At the centre of this site on a bacterial mRNA interferase was a lysine, projecting from a strand toward both chains of an antibody Fv. All structures and binding outcomes described here were computed, and none was measured in the laboratory.

Target: MTNPFKLGEIYLVRFDPSVGKEYKKIRPGLIVQNENITSNYITVVPISSKIEHCKMPDILIERNGKNRLEFDSRIIVQQISSFDHSRFIKKIGAVSSPVLRQVRGYLRRHFLL

Starting Fv: VH: DVQLQESGPGLVKPSQSLSLTCSVTGYSITSFVNWNWIRQFPGNKLEWMGYIDENGVTYYNPSLKNRVSITRDTSKNQFFLKLNSVTAEDTARYYCTREEKDFQYWGQGTLVTVSA VL: DIVMTQSQKFMSTSVGDRVSITCKASQNVLRFLAWYQQKPGQSPKLLIYSATKRFTGVPDRFTGSGSGTDFTLTINNMKSEDLADYFCQQLLITPYTFGAGTKLELK

Structure prediction before any mutation:
Amino acid sequence: MTNPFKLGEIYLVRFDPSVGKEYKKIRPGLIVQNENITSNYITVVPISSKIEHCKMPDILIERNGKNRLEFDSRIIVQQISSFDHSRFIKKIGAVSSPVLRQVRGYLRRHFLL
Amino acid sequence: DVQLQESGPGLVKPSQSLSLTCSVTGYSITSFVNWNWIRQFPGNKLEWMGYIDENGVTYYNPSLKNRVSITRDTSKNQFFLKLNSVTAEDTARYYCTREEKDFQYWGQGTLVTVSA
Amino acid sequence: DIVMTQSQKFMSTSVGDRVSITCKASQNVLRFLAWYQQKPGQSPKLLIYSATKRFTGVPDRFTGSGSGTDFTLTINNMKSEDLADYFCQQLLITPYTFGAGTKLELK
């Protein structure tokens, strides 16, 4: 039908290696892919609640009703990855436009664009 | 104060289509939640039928084998269930629900009987 | 599909008892587990979400526990108004699935 993965949405994602402990590697991820691109692979940036490890260029994000994160978190822009769509388990929320703009800004710097 | 109310014909003949409306008040159906249809058979078994999300993207229970469609009218704040080619086995109480991240908030339910 | 198993269909109990209702998932559902109460002629009503969190207005005698695959709803000091059907639901992976329910009855 339509592409279910929208730019700025947050999904629970299986980030494992694929061994029998894969459920322990399920974490939030932020969709950073152009929703007009049709692919089996979806580009995502991990989100971690371990904000004590925050460092440049991580982006701090407070939990709210839109992102539906359980904890205040950091967006780990440097760990941008592309995964098969089957790893994307459940949409849980979305980030605001200002947060998405911050993420895109760091990605430009990261890739020297 | 969110309310969900199901409406539609209570009696449907075999091989026809079942059509139901969920009217939502106190909350916009374009807000970030999933809008579900769930049915309860005689004997109390519950079956999730599908949902439509805030962007109009649909997900269906594969057990319904493409007989189901869920649509919406955002201007009326309503979403709809259509179930094709019904049989007596589709007799159930049909609920519309608002799905938060990890629970359902239920409508009143409407009984639909499929009988000749 | 993730199968949700409530092994006891009926439980006989008395007012004041401690009652524990179990629900097992065939796969890890993390904490995406809800418990509902349903009385005759009514729609299901949410008791517990995120496996352990009581919904607003639910008495504290209702306690949810567990994560992953094994979940329990506990009613401490059971009251006559608690006689109902109880269902678990997983909401992690579509199709969402329910347990077959557990009916509490008076001895």

Binder residues carry the prefix H: (heavy) or L: (light), target residues carry none, and numbering is sequential along each chain. The lysine, K90, formed a salt bridge with H:E99 and hydrogen bonds with L:Y96 and the backbone of L:L91. Nearby, K91 paired with H:D53 and H:E54, and R68 with H:E100.

The first design made L:L30->F in CDR-L1, where leucine rested against I26. The prediction for this mutation was worse binding, and the starting design was kept. The variant could not be placed reliably on the target; perhaps the rigid ring fitted poorly where an aliphatic chain had sat.

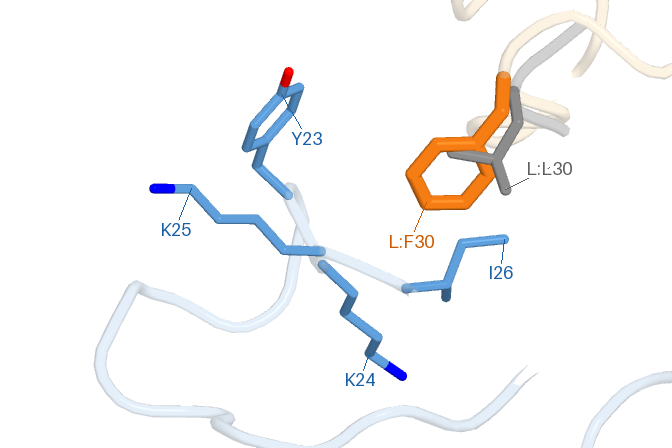
L:L30->F beside Y23, K24, K25 and I26, with the old side chain gray, the new one orange and target residues blue. Only one of the repeated predictions is pictured each time, with dashes for its possible hydrogen bonds; the description keeps to bonds found in a majority of the models.

L:Y96->A, in CDR-L3, replaced the tyrosine that hydrogen-bonded to K90. Following this mutation, the target was predicted to be bound far worse than by the starting design. No dependable pose emerged. Alanine has neither reach nor a polar group, so it probably left the lysine short of a partner.

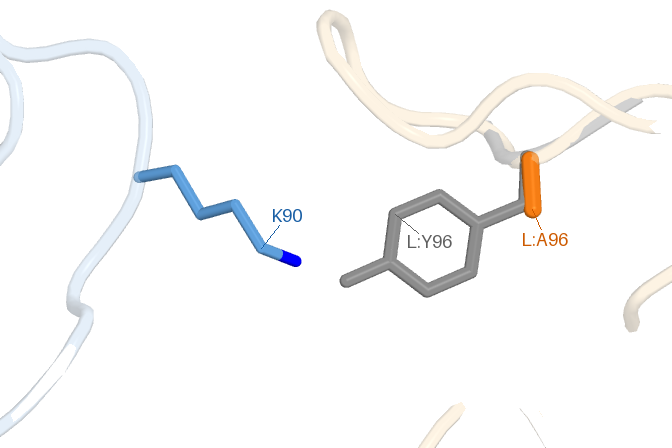
L:Y96->A beside K90, with the variant laid onto the earlier design's pose.

H:F32->Q/H:D53->Y/H:N55->V altered CDR-H1 and CDR-H2. The phenylalanine had lain against R68, K91, I92 and G93, its backbone bonded to R68. The aspartate had paired with K91, and the asparagine had touched K6 and hydrogen-bonded to E9. Relative to the starting design, these mutations greatly weakened the modelled association and left its geometry uncertain. Lost packing or lost polar pairing could have been responsible.

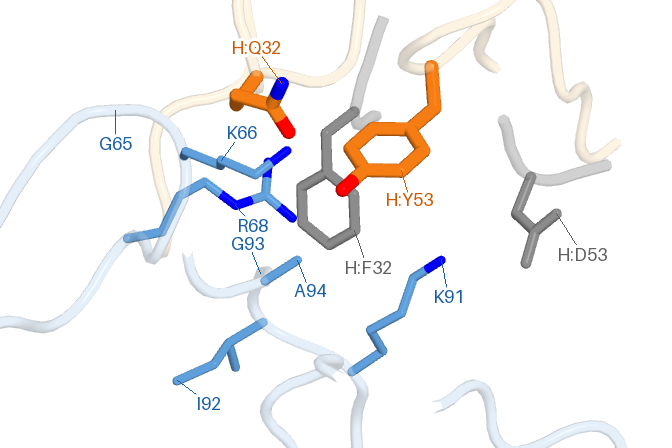
H:F32->Q/H:D53->Y among K66, R68, K91, I92 and G93.

H:F32->L/H:V57->I/H:K101->R changed the same phenylalanine, a CDR-H2 valine lying on P4, and a CDR-H3 lysine that touched I92 and hydrogen-bonded to the R68 backbone and, through its own backbone, to K90. In a word, the predicted result was better, and this became the best design so far. H:L32 now packed against G93 and A94, H:I57 stayed on P4, and H:R101 leaned on R68 in place of I92, with the hydrogen bonds at these positions preserved. Conservative substitutions may have refined the fit, though none could be credited alone.

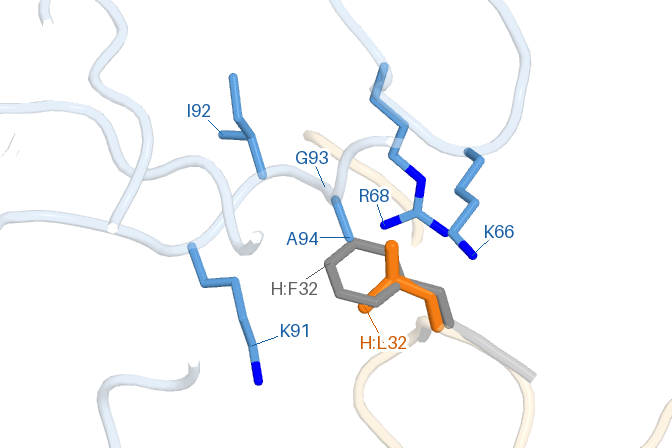
H:F32->L among K66, R68, K91, I92, G93 and A94.

On that background, H:I57->Y/L:I93->E/L:Y96->V replaced the isoleucine on P4, a CDR-L3 isoleucine that grazed I89, and the tyrosine bonded to K90. With these in place, predicted binding was far weaker than for the best design so far, and the set was dropped. The new contacts could not be trusted. Valine, like alanine, offers K90 no side-chain hydrogen bond, although the other mutations may have contributed.

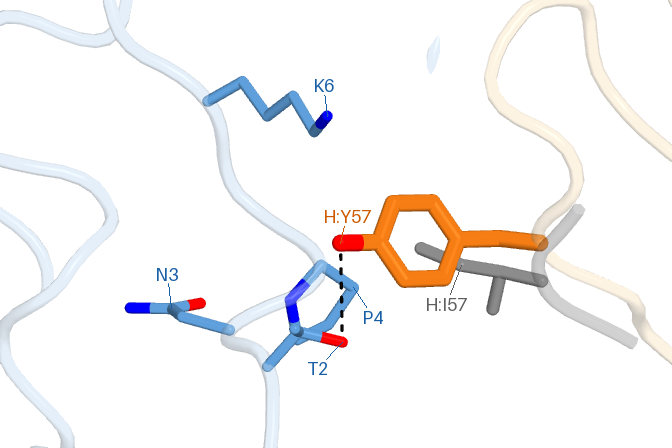
H:I57->Y beside T2, N3, P4 and K6.

L:L30->I exchanged the leucine on I26 for its isomer. The computed call for this mutation was essentially unchanged binding, so leucine stayed. Isoleucine also rested on I26, suggesting that this contact tolerated a shift in branching.

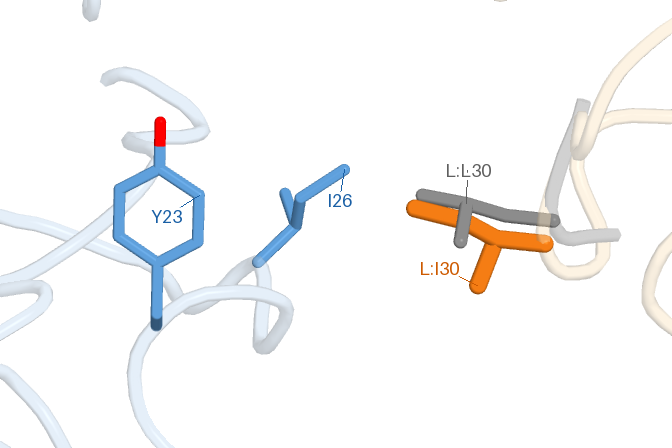
L:L30->I beside Y23 and I26.

L:L30->M gave the same I26 contact a longer, unbranched chain. The prediction was no real difference, and leucine again stayed. Methionine reached Y23 as well as I26, without evident benefit. The position seemed to accept various nonaromatic hydrophobic chains more readily than phenylalanine.

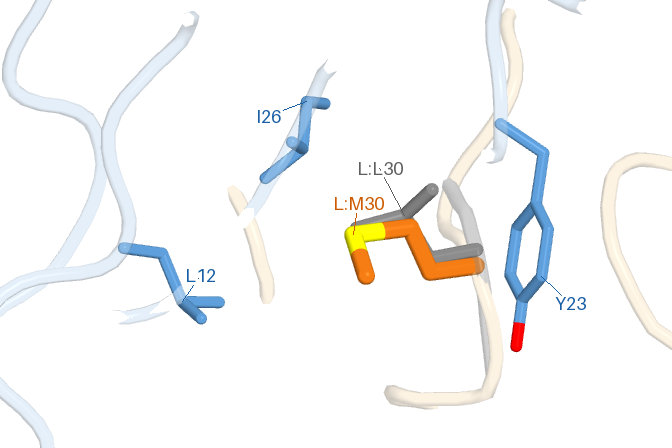
L:L30->M beside L12, Y23 and I26.

H:N55->F replaced the CDR-H2 amide that hydrogen-bonded to E9. Following this mutation, the target was expected to be bound far worse than by the best design so far. The ring lay against K6, but the bond to E9 was gone. A carboxylate is poorly served by a nonpolar neighbour, which may explain why packing did not compensate.

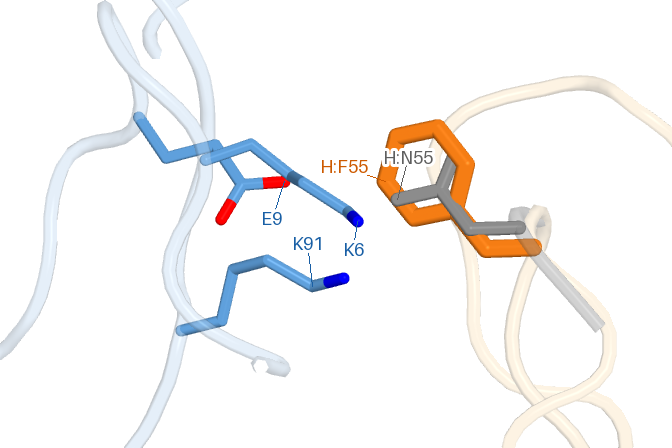
H:N55->F beside K6, E9 and K91.

L:L92->G changed the CDR-L3 leucine that covered I89. Relative to the best design so far, it sharply weakened the predicted association, and no reliable arrangement was found. Glycine both removes hydrophobic surface and loosens a backbone, and either effect could have unsettled this loop.

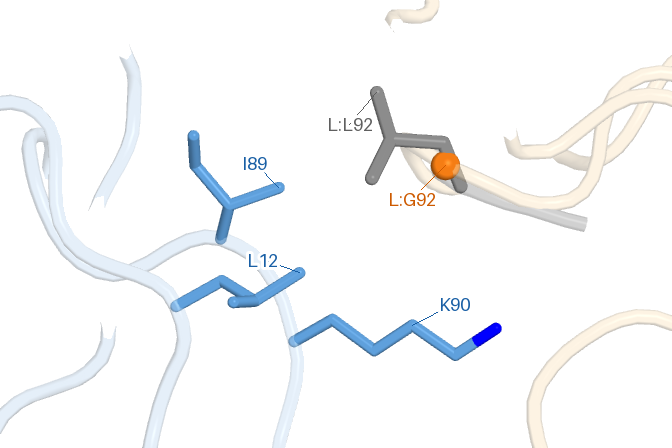
L:L92->G beside L12, I89 and K90.

H:E100->L/L:R31->K/L:Y96->E replaced the salt-bridge partners of R68 and E70, respectively, and the tyrosine bonded to K90. Summed up in a word, the prediction was neutral, and the set was not carried forward. H:L100 only brushed R68 and L:K31 had no lasting contact, but L:E96 formed a salt bridge with K90 and H:L32 gained packing on R68. Gains may have offset losses. Glutamate apparently could stand in for the tyrosine here, plausibly because it too offered the lysine an oxygen.

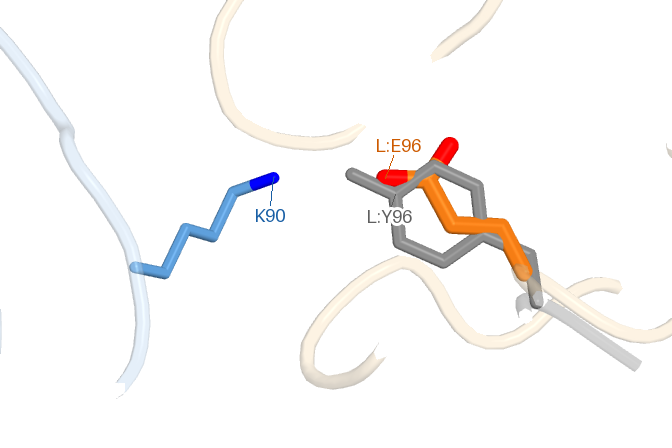
L:Y96->E beside K90.

H:V33->D changed a CDR-H1 valine that only just reached R68. With aspartate in place, modelled binding was stronger, making this the best design so far. H:D33 formed a salt bridge with R68. Meanwhile H:L32 lost its backbone bond to R68 but packed against K66 and R68, and the like-charged H:R98 came close to R68. This mutation was made alone, so the gain belonged to it, most likely because the new charge pair outweighed those costs.

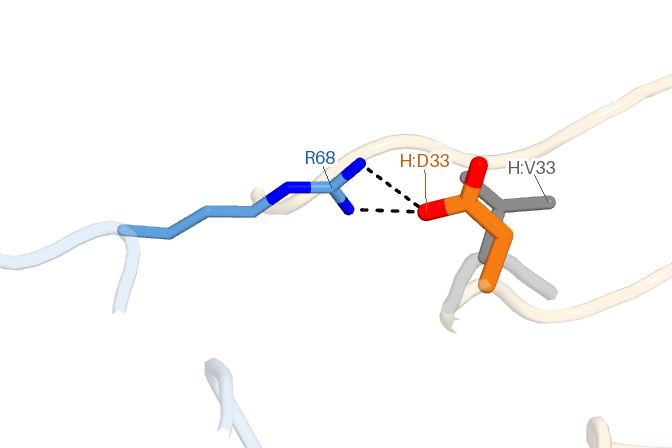
H:V33->D beside R68.

L:L91->V altered the CDR-L3 residue whose backbone hydrogen-bonded to K90. The computed call was weakened binding relative to the best design so far, and leucine was retained. Valine kept the same backbone bond, so the contacts did not explain the loss.

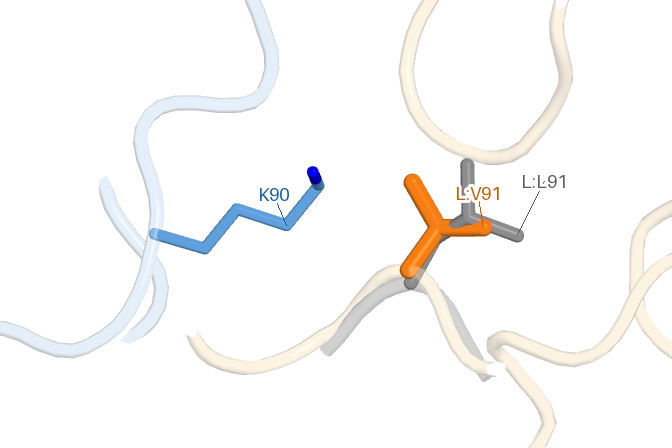
L:L91->V beside K90.

L:R31->F/L:K53->I/L:Y96->F replaced the arginine paired with E70, a CDR-L2 lysine near the like-charged R63, and the tyrosine bonded to K90. The prediction was far worse binding, with no trustworthy pose. Phenylalanine lacks the tyrosine hydroxyl, consistent with K90 needing an oxygen there, but losing the E70 salt bridge or changing L:K53 could also have mattered.

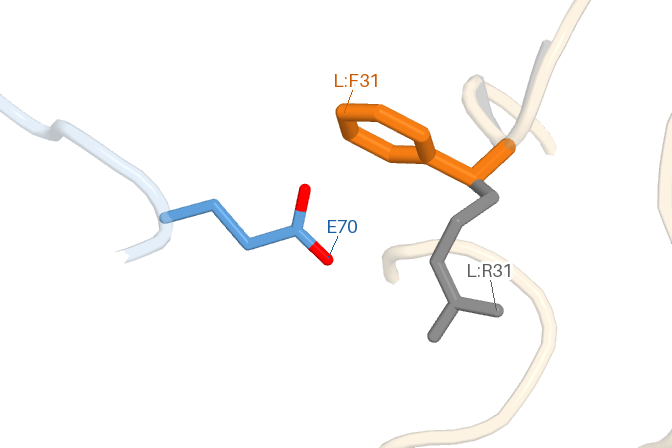
L:R31->F beside E70.

H:Y59->R/H:Q104->M/L:I93->Y changed a tyrosine that skimmed P4, a glutamine with no stable target contact, and the isoleucine lightly touching Y23 and I89. Following these mutations, the target was predicted to be bound better, and all were carried forward. L:Y93 packed against I89 and hydrogen-bonded to R14. Neither H:R59 nor H:M104 held a steady contact, and H:R101 lost its backbone bond to K90. The new tyrosine, combining a packing surface with a polar tip, was the likeliest contributor, though it was not tested alone.

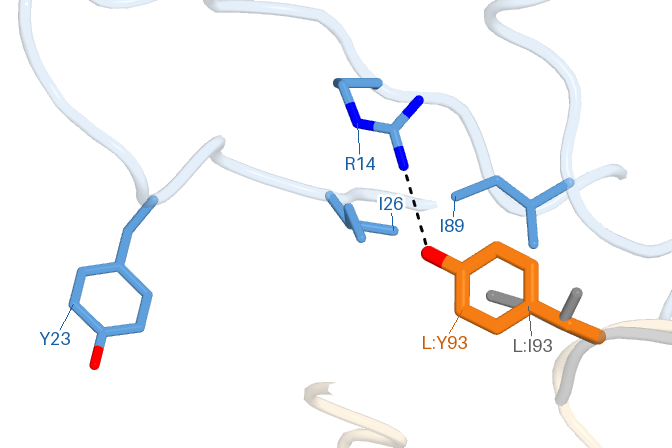
L:I93->Y among R14, Y23, I26 and I89.

H:Y27->F/H:R101->E/L:Y93->F replaced a CDR-H1 tyrosine at the edge of R68, the arginine that bonded to the R68 backbone and lay against R68 and I92, and the tyrosine engaging R14 and I89. Relative to the best design so far, these greatly weakened the computed association and were discarded. H:F27 had no persistent contact, and L:F93 kept I89 but lost R14. H:E101 kept its packing, traded the bond to the R68 backbone for a salt bridge, and regained the backbone bond to K90, while L:R31 gained packing on E70. The lost hydrogen bonds, or acids crowding around R68, may have outweighed these additions.

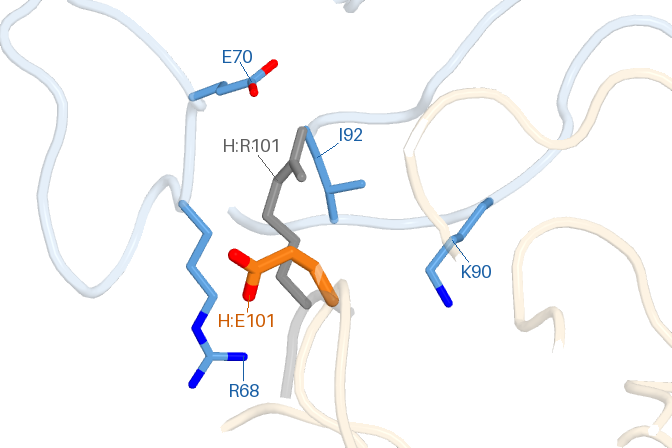
H:R101->E among R68, E70, K90 and I92.

The best design overall therefore carried H:F32->L/H:V33->D/H:V57->I/H:Y59->R/H:K101->R/H:Q104->M/L:I93->Y. It was predicted to bind far better than the starting Fv, with a confidently modelled interface.

Final Fv: VH: DVQLQESGPGLVKPSQSLSLTCSVTGYSITSLDNWNWIRQFPGNKLEWMGYIDENGITRYNPSLKNRVSITRDTSKNQFFLKLNSVTAEDTARYYCTREERDFMYWGQGTLVTVSA VL: DIVMTQSQKFMSTSVGDRVSITCKASQNVLRFLAWYQQKPGQSPKLLIYSATKRFTGVPDRFTGSGSGTDFTLTINNMKSEDLADYFCQQLLYTPYTFGAGTKLELK

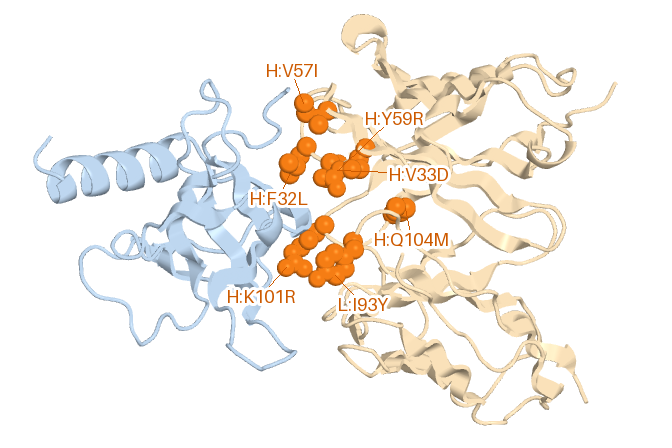
The whole final complex, with the target pale blue, the binder pale orange and side chains that differ from the start as orange spheres.

For this target, the predictions favored a binder that met its basic residues with acids and other oxygen-bearing groups: H:D33 and H:E100 at R68, H:D53 and H:E54 at K91, and H:E99 and L:Y96 at K90, with glutamate a possible substitute for that tyrosine. They also favored a hydrogen-bonding side chain at H:55 for E9, leucine at L:91 and L:92, and a nonaromatic hydrophobic chain at L:30. Tyrosine at L:93, arginine at H:101 and aliphatic chains at H:32 and H:57 were supported only as parts of combined mutations. The predictions argued against nonpolar residues at L:96, phenylalanine at H:55 or L:30, glycine at L:92 and valine at L:91, and, less certainly, against a further acid at H:101.